A glycine sits in a loop between two helices of this target, a bacterial protein with a DUF1127 domain, from the Paracoccaceae family. With no side chain of its own, it leaves its backbone open to a partner. The binder is a nanobody, a small single-domain antibody.

Target sequence: MAYISSHRTNGNVADLLAKVVATVKDALHRRTVYTRTLRELQSLNDRELNDLGMSRASLRHIAHEAAYGL

Starting binder sequence: QVQLQESGGGLVQAGGSLRLSCAASGNLDGMLNMGWYRQAPGKEREFVASIQRSGSSKYADSVKGRFTISRDNAKNTVYLQMNSLKPEDTAVYYCAVDKIDLYLPNSLKRYWGQGTQVTVSS

This is the structural model for those sequences.
Amino acid sequence: MAYISSHRTNGNVADLLAKVVATVKDALHRRTVYTRTLRELQSLNDRELNDLGMSRASLRHIAHEAAYGL
Amino acid sequence: QVQLQESGGGLVQAGGSLRLSCAASGNLDGMLNMGWYRQAPGKEREFVASIQRSGSSKYADSVKGRFTISRDNAKNTVYLQMNSLKPEDTAVYYCAVDKIDLYLPNSLKRYWGQGTQVTVSS
């Protein structure tokens, strides 16, 4: 009985830890997407931005949407 | 990869209206915006309108007040409502999507549709 309870408890804890690790990895990934996207867009000149149909004033908002879906 | 399918082009008299649609499918992760471009015979492809996922839009000066871009995020579809059409609007209209790879070093990529013909007769 203790072995089975320990196994189930360990299994539940392992499942919870895996979910927490995945959540943290996703959050770090999204922050990386934001910073890299913004840097790439800010490196474009005005002609290149006009060809993409973007304004320089909106680049932070565009990068935020790419990373976080807003 | 991204697939774009335009529709709604055709022949219309000056002063008339058309509504173009562009449905996007495939891997849309990292999509930044969608837009419309046009190319008249013998001319370079030019910007018409673009729309961000938030709904914020931008227009070329030549179409402001006549064209309206909108999007349906649930369908990943962008629309171009073209009113008060002029013969100068005659062109092949292309849909475009700009996206960035979420998992590899940043690489901004643009994907094009095959285009839809719009012809405005006087």

Residues are numbered sequentially along each chain, not by an antibody scheme. The structures and the verdicts on binding below were all computed; none of them was measured in a laboratory.

The glycine is the target's Gly53. Around it lie oily residues (Val33, Leu41, Leu52, Met54, Ile62) and acidic ones (Glu40, Asp51, Glu65). In the starting model, the binder's Ser50 and Lys58, both in CDR2, and its framework residue Phe47 met Gly53. Leu32 in CDR1 covered Leu41, Met54 and Ile62, while CDR3 ran along the helix that carries Val33 and Glu40. Each trial below was compared with the parent sequence, meaning the best design so far.

## Trial 1: S107H

The S107H variant, a mutation in CDR3, was scored against the parent sequence, and its predicted binding was judged equivalent. The parent sequence was kept. Ser107 had made a hydrogen bond to the target's Glu40 through its own backbone; His107 only grazed that residue. Because the serine side chain had not been making the bond, changing it may have mattered little.

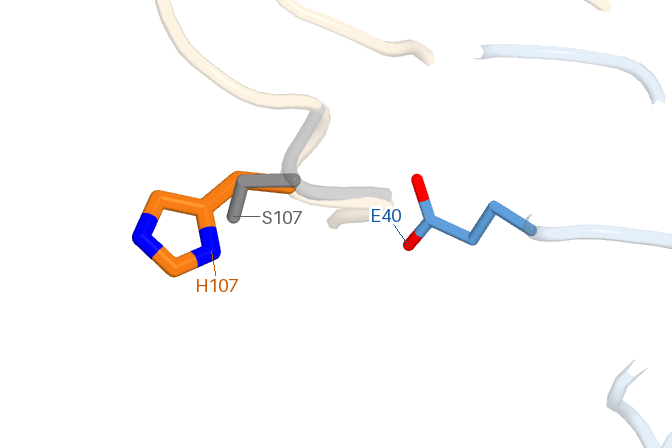
Close-up of S107H with the target's Glu40; the old side chain is gray, the new one orange and the target's residues blue. Each close-up shows one of several predicted models, with close polar atoms joined by dashes; some don't hold up in repeat predictions, and the text doesn't count them.

## Trial 2: L32M + Q52L

Per the model, L32M + Q52L probably lowered affinity for the target, so neither mutation was carried forward. In the parent sequence, Leu32 (CDR1) lay against the target's Leu41, Met54 and Ile62, and Gln52 (CDR2) bonded to Ser58 while touching Ile62. The variant's placement was too uncertain to show what replaced those contacts. Nor can the trial say which mutation did the harm.

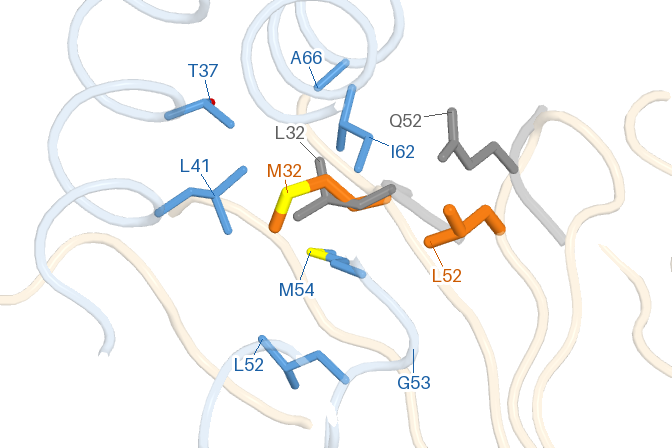
Close-up of L32M and Q52L with the target's Thr37, Leu41, Leu52, Gly53, Met54, Ile62 and Ala66.

## Trial 3: L32V

Versus the parent sequence, the L32V variant was probably an equally good binder; the parent sequence was kept. The shorter Val32 still covered the target's Met54 and Ile62 but lost Leu41. Elsewhere, the binder's Tyr37, Phe47 and Ser50 each lost a contact, while its Asp29 gained a hydrogen bond to the target's His29 and a salt bridge with Arg30. A smaller oily side chain could apparently still serve here, with gains and losses perhaps offsetting each other.

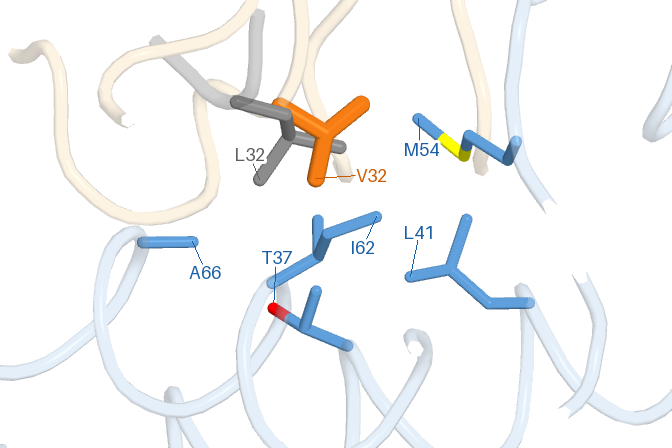
Close-up of L32V with the target's Thr37, Leu41, Met54, Ile62 and Ala66.

## Trial 4: S50T

The S50T variant was scored against the parent sequence, and its predicted binding was judged equivalent, so the mutation was not adopted. Thr50, in CDR2, kept both of serine's roles: a side-chain hydrogen bond to the backbone of the target's Gly53, and packing against that glycine. Threonine has the same hydroxyl group plus one small methyl, which probably explains why so little changed.

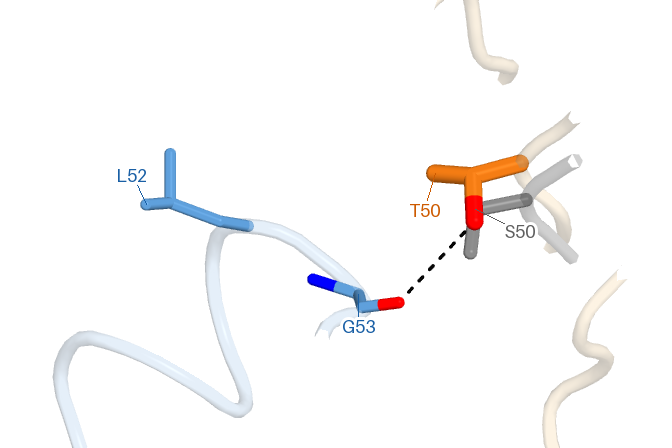
Close-up of S50T with the target's Leu52 and Gly53.

## Trial 5: L32R

Per the model, L32R probably lowered affinity for the target, and the parent sequence stood. Leu32 had rested on the target's Leu41, Met54 and Ile62. No dependable pose emerged for the arginine variant, so its new contacts are unknown. A likely reason for the loss is that a charged side chain is poorly suited to such an oily patch.

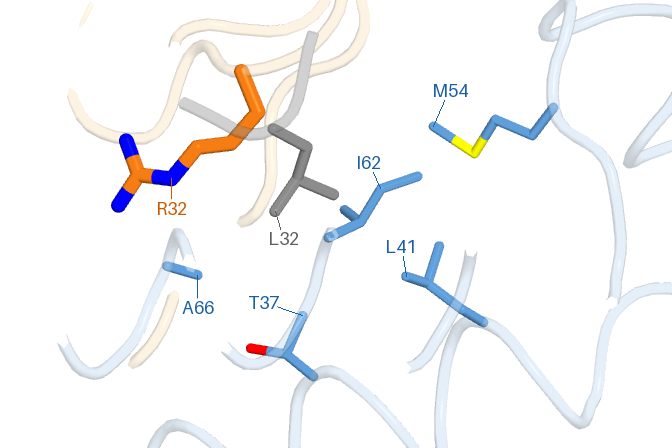
Close-up of L32R with the target's Thr37, Leu41, Met54, Ile62 and Ala66.

## Trial 6: L32R + N106R

Versus the parent sequence, the L32R + N106R variant was probably the weaker binder, and both mutations were dropped. Asn106, in CDR3, had made only marginal contact with the target's Arg36 and Glu40. The variant's pose was again unreliable. L32R had already been predicted to weaken binding by itself, so this pair reveals little about N106R.

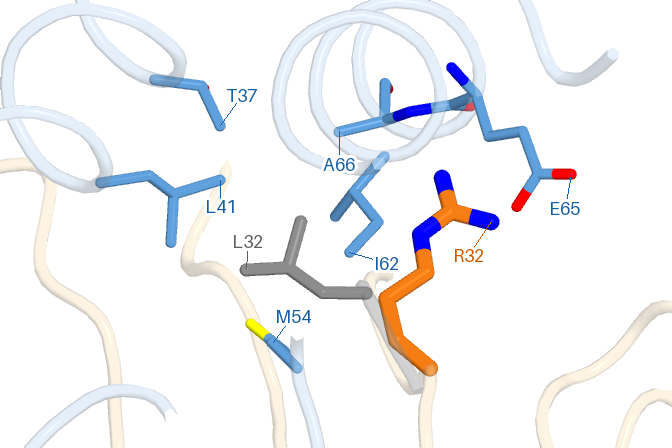
Close-up of L32R from this double variant, with the target's Thr37, Leu41, Met54, Ile62, Glu65 and Ala66.

## Trial 7: S107E

The S107E variant was scored against the parent sequence, and its predicted binding was judged equivalent; the parent sequence was kept. The backbone hydrogen bond from position 107 to the target's Glu40 was lost, leaving Glu107 in slight contact. Leu32 also lost Leu41, and Leu102 lost Val33. Two negative charges near each other might be expected to cost something, but no penalty appeared, perhaps because they hardly met.

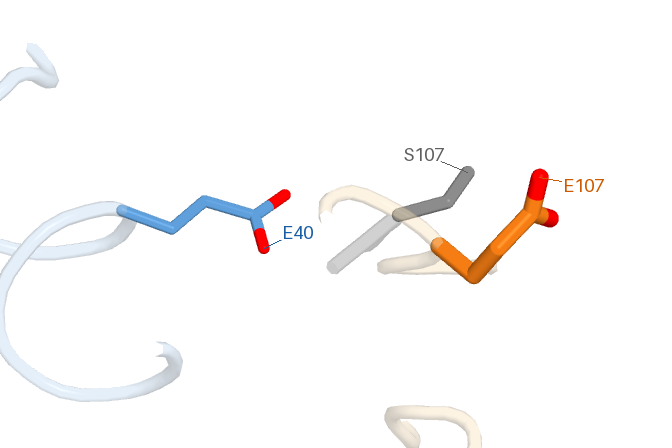
Close-up of S107E with the target's Glu40.

## Trial 8: S107D + L108Y

Per the model, S107D + L108Y probably lowered affinity for the target, so both CDR3 mutations were set aside. Ser107 and Leu108 had each made a backbone hydrogen bond to the target's Glu40, and Leu108 had also packed against Glu40 and Leu52. With no trustworthy model of the variant, the loss cannot be traced to contacts or assigned to one mutation.

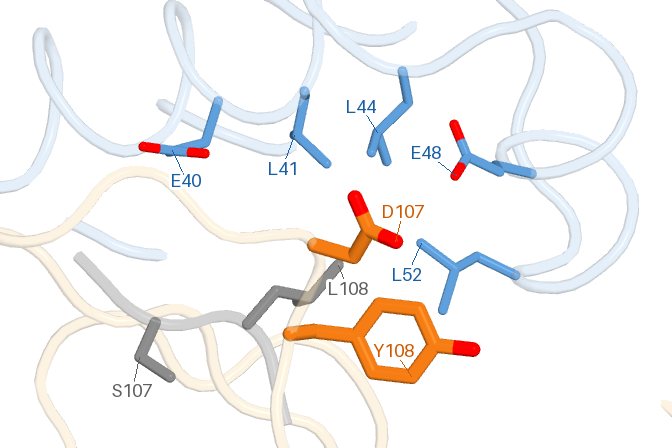
Close-up of S107D and L108Y with the target's Glu40, Leu41, Leu44, Glu48 and Leu52.

## Trial 9: S50Y

Versus the parent sequence, the S50Y variant was probably an equally good binder, and the parent sequence was retained. Tyr50 preserved the side-chain hydrogen bond to the backbone of Gly53 and added packing on the target's Leu52. In exchange, Leu32 lost Leu41 and Ile62, and Tyr37 lost its bond to the backbone of Asp51. The larger aromatic ring may have gained locally what was given up nearby.

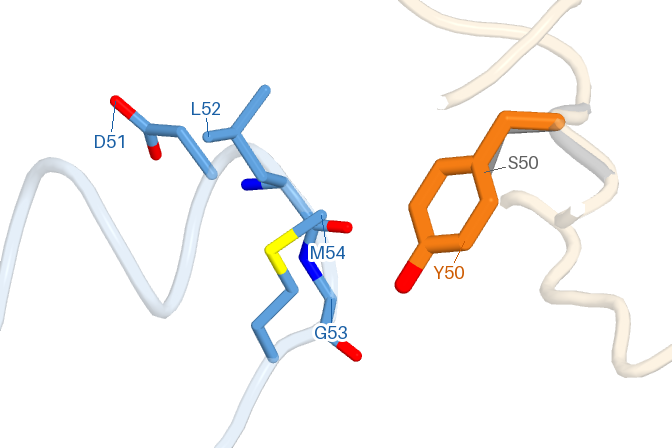
Close-up of S50Y, the old binder laid onto the new pose, with the target's Asp51, Leu52, Gly53 and Met54.

## Trial 10: R53F + L102M

The R53F + L102M variant was scored against the parent sequence, and its predicted binding was judged worse. Neither mutation was kept. Arg53, in CDR2, had bonded to the target's Glu65 through its backbone, and Leu102, in CDR3, had packed on Val33. The modelled position of the variant was too doubtful to interpret, and the two mutations cannot be separated.

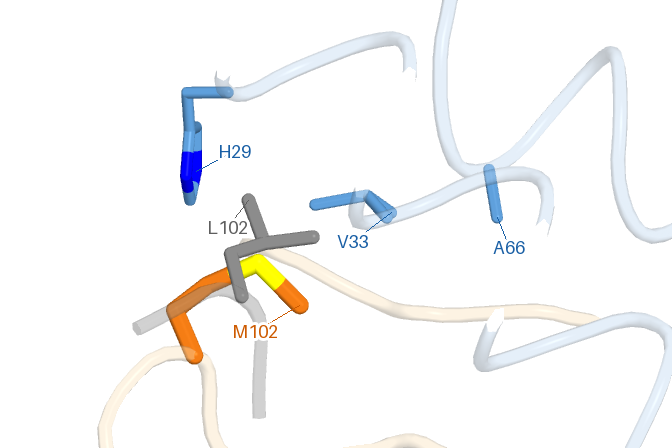
Close-up of L102M, the variant laid onto the earlier design's pose, with the target's His29, Val33 and Ala66.

## Trial 11: N33Y

Per the model, N33Y probably lowered affinity for the target, and the parent sequence was kept. Asn33, in CDR1, had used its side chain to hydrogen-bond to the backbone of the target's Leu52. The tyrosine variant gave no clear pose. Tyrosine is much bulkier than asparagine, so it may not have fitted where the smaller side chain did.

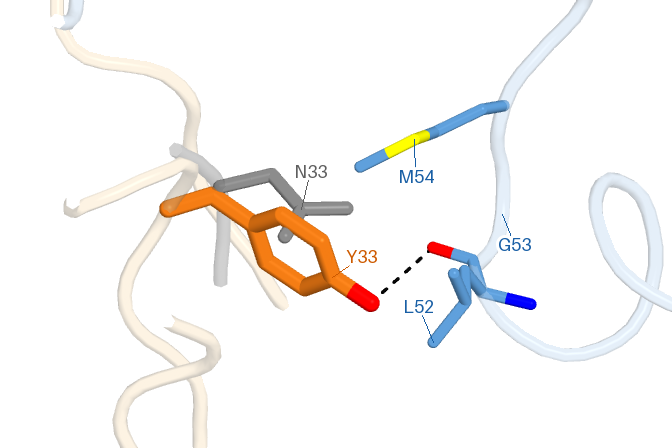
Close-up of N33Y with the target's Leu52, Gly53 and Met54.

## Trial 12: R53L

Versus the parent sequence, the R53L variant was probably the stronger binder, and R53L joined the parent sequence. Arg53 had touched the target's Glu65 through a backbone hydrogen bond; Leu53 packed against that same residue instead. The arginine's charge had formed no salt bridge there, so an oily side chain may simply have used the spot better. This one contact explains the gain only in part.

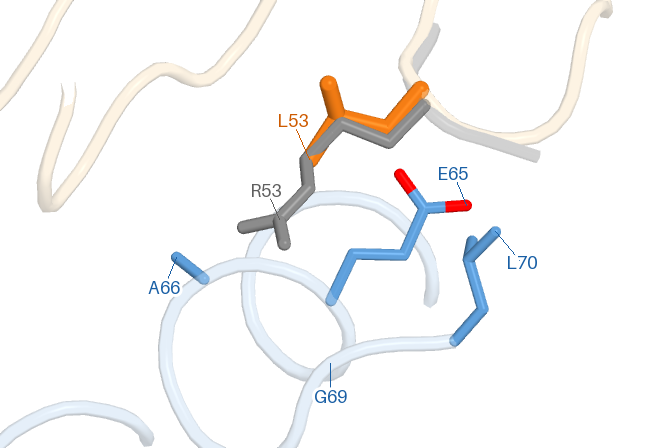
Close-up of R53L with the target's Glu65, Ala66, Gly69 and Leu70.

## Trial 13: L53I + Y103N

The L53I + Y103N variant was scored against the new parent sequence, and its predicted binding was judged worse; both mutations were rejected. Ile53 still packed on the target's Glu65. Asn103, in CDR3, held no lasting contact, whereas Tyr103 had covered His29. Losing that aromatic contact may have contributed, but Ser50, Ser54 and Lys58 lost contacts too, and the mutations were not tested apart.

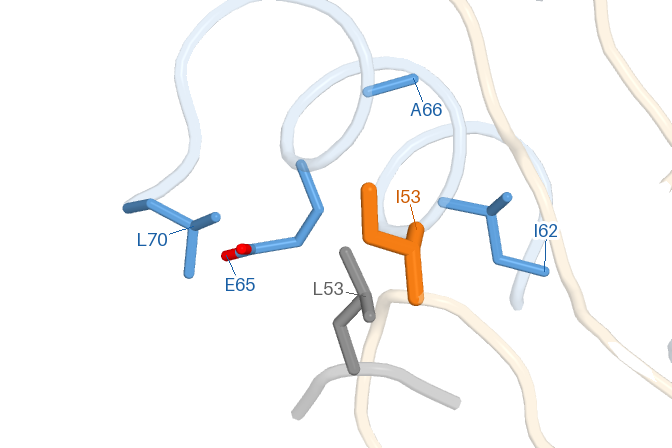
Close-up of L53I with the target's Ile62, Glu65, Ala66 and Leu70.

## Trial 14: L32F + I100V

Per the model, L32F + I100V probably lowered affinity for the target, leaving the parent sequence unchanged. Phe32 met the same three residues as Leu32 had: Leu41, Met54 and Ile62. Val100, in CDR3, packed on Thr37 and Glu40, which Ile100 had only brushed. The local contacts therefore do not explain the result. Losses by Ser50, Ser54 and Lys58 in CDR2 may be part of it.

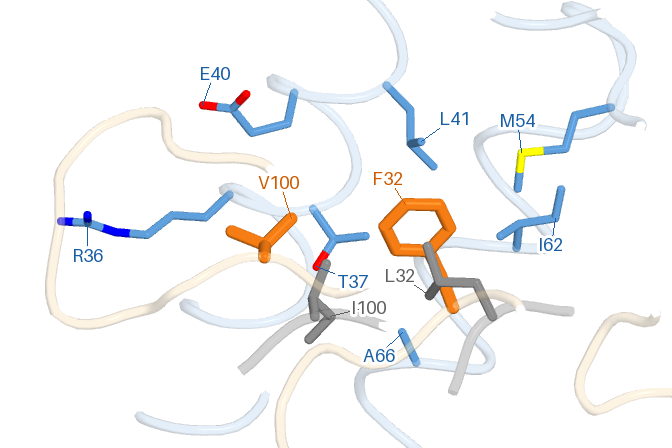
Close-up of L32F and I100V with the target's Arg36, Thr37, Glu40, Leu41, Met54, Ile62 and Ala66.

## Trial 15: Q52I + L104R

Versus the parent sequence, the Q52I + L104R variant was probably the stronger binder, and both mutations were carried forward. Ile52 gave up glutamine's hydrogen bond to the target's Ser58 but kept its packing on Ile62. Arg104, in CDR3, touched Arg36 as faintly as Leu104 had. An oily side chain facing Ile62 is a plausible help, though the credit cannot be divided between the two.

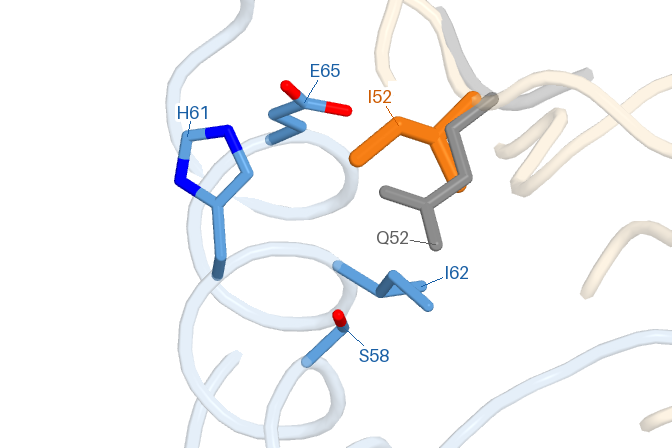
Close-up of Q52I with the target's Ser58, His61, Ile62 and Glu65.

## Trial 16: N106R

The N106R variant was scored against the parent sequence, and its predicted binding was judged worse, so Asn106 stayed. In this parent sequence, Asn106 made a backbone hydrogen bond to the target's Glu40; Arg106 barely reached it. Leu108 also lost its packing on Glu40. Arginine's positive charge could have suited Glu40, but no salt bridge formed, and the target's own Arg36 nearby may have been unfavorable.

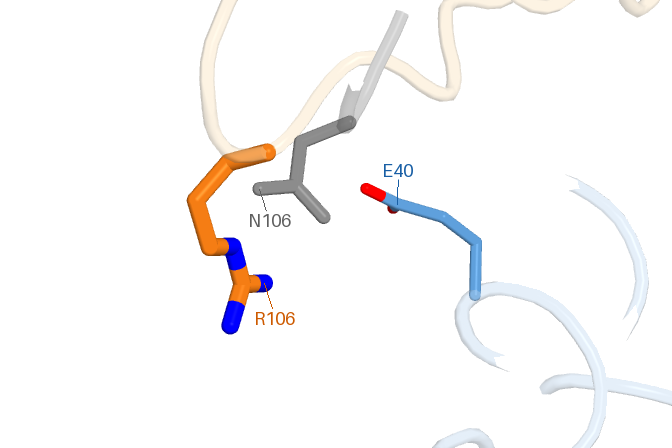
Close-up of N106R with the target's Glu40.

## Trial 17: D98V

Per the model, D98V probably boosted affinity for the target, and the mutation entered the parent sequence. Asp98, in CDR3, had made only faint contact with the target's Leu52. Val98 packed on both Leu52 and Met54, and Leu108 gained contact with Leu41. Replacing a charged side chain with an oily one beside oily neighbors is the likely reason.

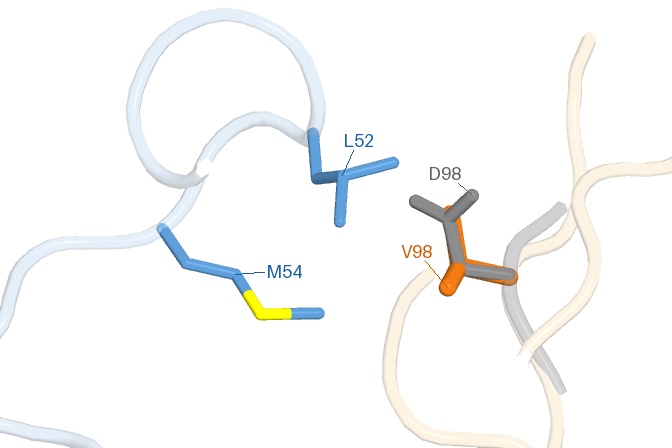
Close-up of D98V with the target's Leu52 and Met54.

## Trial 18: N33Y

Versus the parent sequence, the N33Y variant, now tested in the improved background, was probably a far weaker binder. Asn33 was kept. Its side-chain hydrogen bond to the backbone of the target's Leu52 was again at stake, and again the variant yielded no pose worth reading. Tyrosine's bulk remains a reasonable suspect, but not a demonstrated cause.

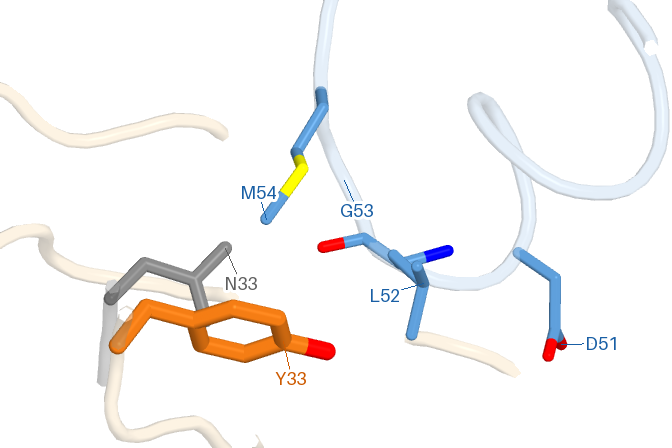
Close-up of N33Y with the target's Asp51, Leu52, Gly53 and Met54.

## What this target wants from a binder

The best design overall was the parent sequence left standing after trial 18, carrying R53L, Q52I, L104R and D98V. It was predicted to bind far better than the starting design.

Final binder sequence: QVQLQESGGGLVQAGGSLRLSCAASGNLDGMLNMGWYRQAPGKEREFVASIILSGSSKYADSVKGRFTISRDNAKNTVYLQMNSLKPEDTAVYYCAVVKIDLYRPNSLKRYWGQGTQVTVSS

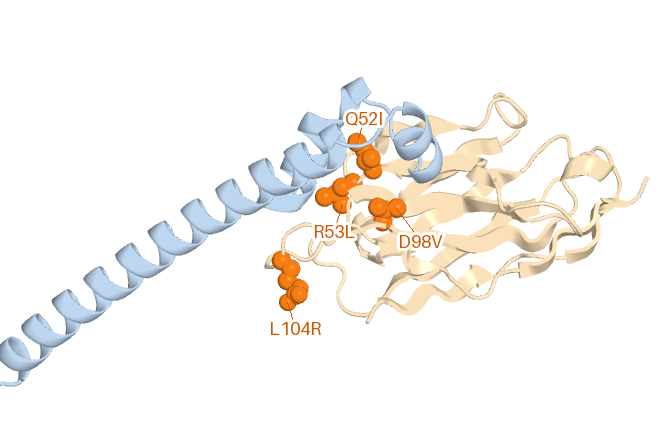
The whole final complex, target pale blue and binder pale orange, with the side chains that differ from the start as orange spheres.

The predictions favor oily side chains over the target's oily patch. At position 32, leucine was best or tied: valine matched it, arginine weakened binding, and methionine and phenylalanine failed only alongside other mutations. Valine at 98 suited Leu52 and Met54. Leucine at 53 helped beside Glu65, while phenylalanine and isoleucine there were tested only in losing pairs. Isoleucine at 52 came with a gain shared with L104R.

Polar side chains matter where the target offers its backbone. Asparagine at 33 should stay, since tyrosine was predicted to be worse both times. Position 50 was tolerant: serine, threonine and tyrosine all kept the bond to Gly53. In the final model, Tyr37 and Arg110 reached the backbone of Asp51, and Ser54 bonded with His61 and Glu65, though none of these three was ever varied.

Along CDR3, asparagine at 106 was favored over arginine. Position 107 accepted histidine or glutamate, and its aspartate was tested only together with L108Y. Keeping Leu102, Tyr103 and Leu108 is the cautious choice, as changes there were predicted to lose but never stood alone. Above all, the predictions advise against placing charge on the oily patch or bulk at position 33.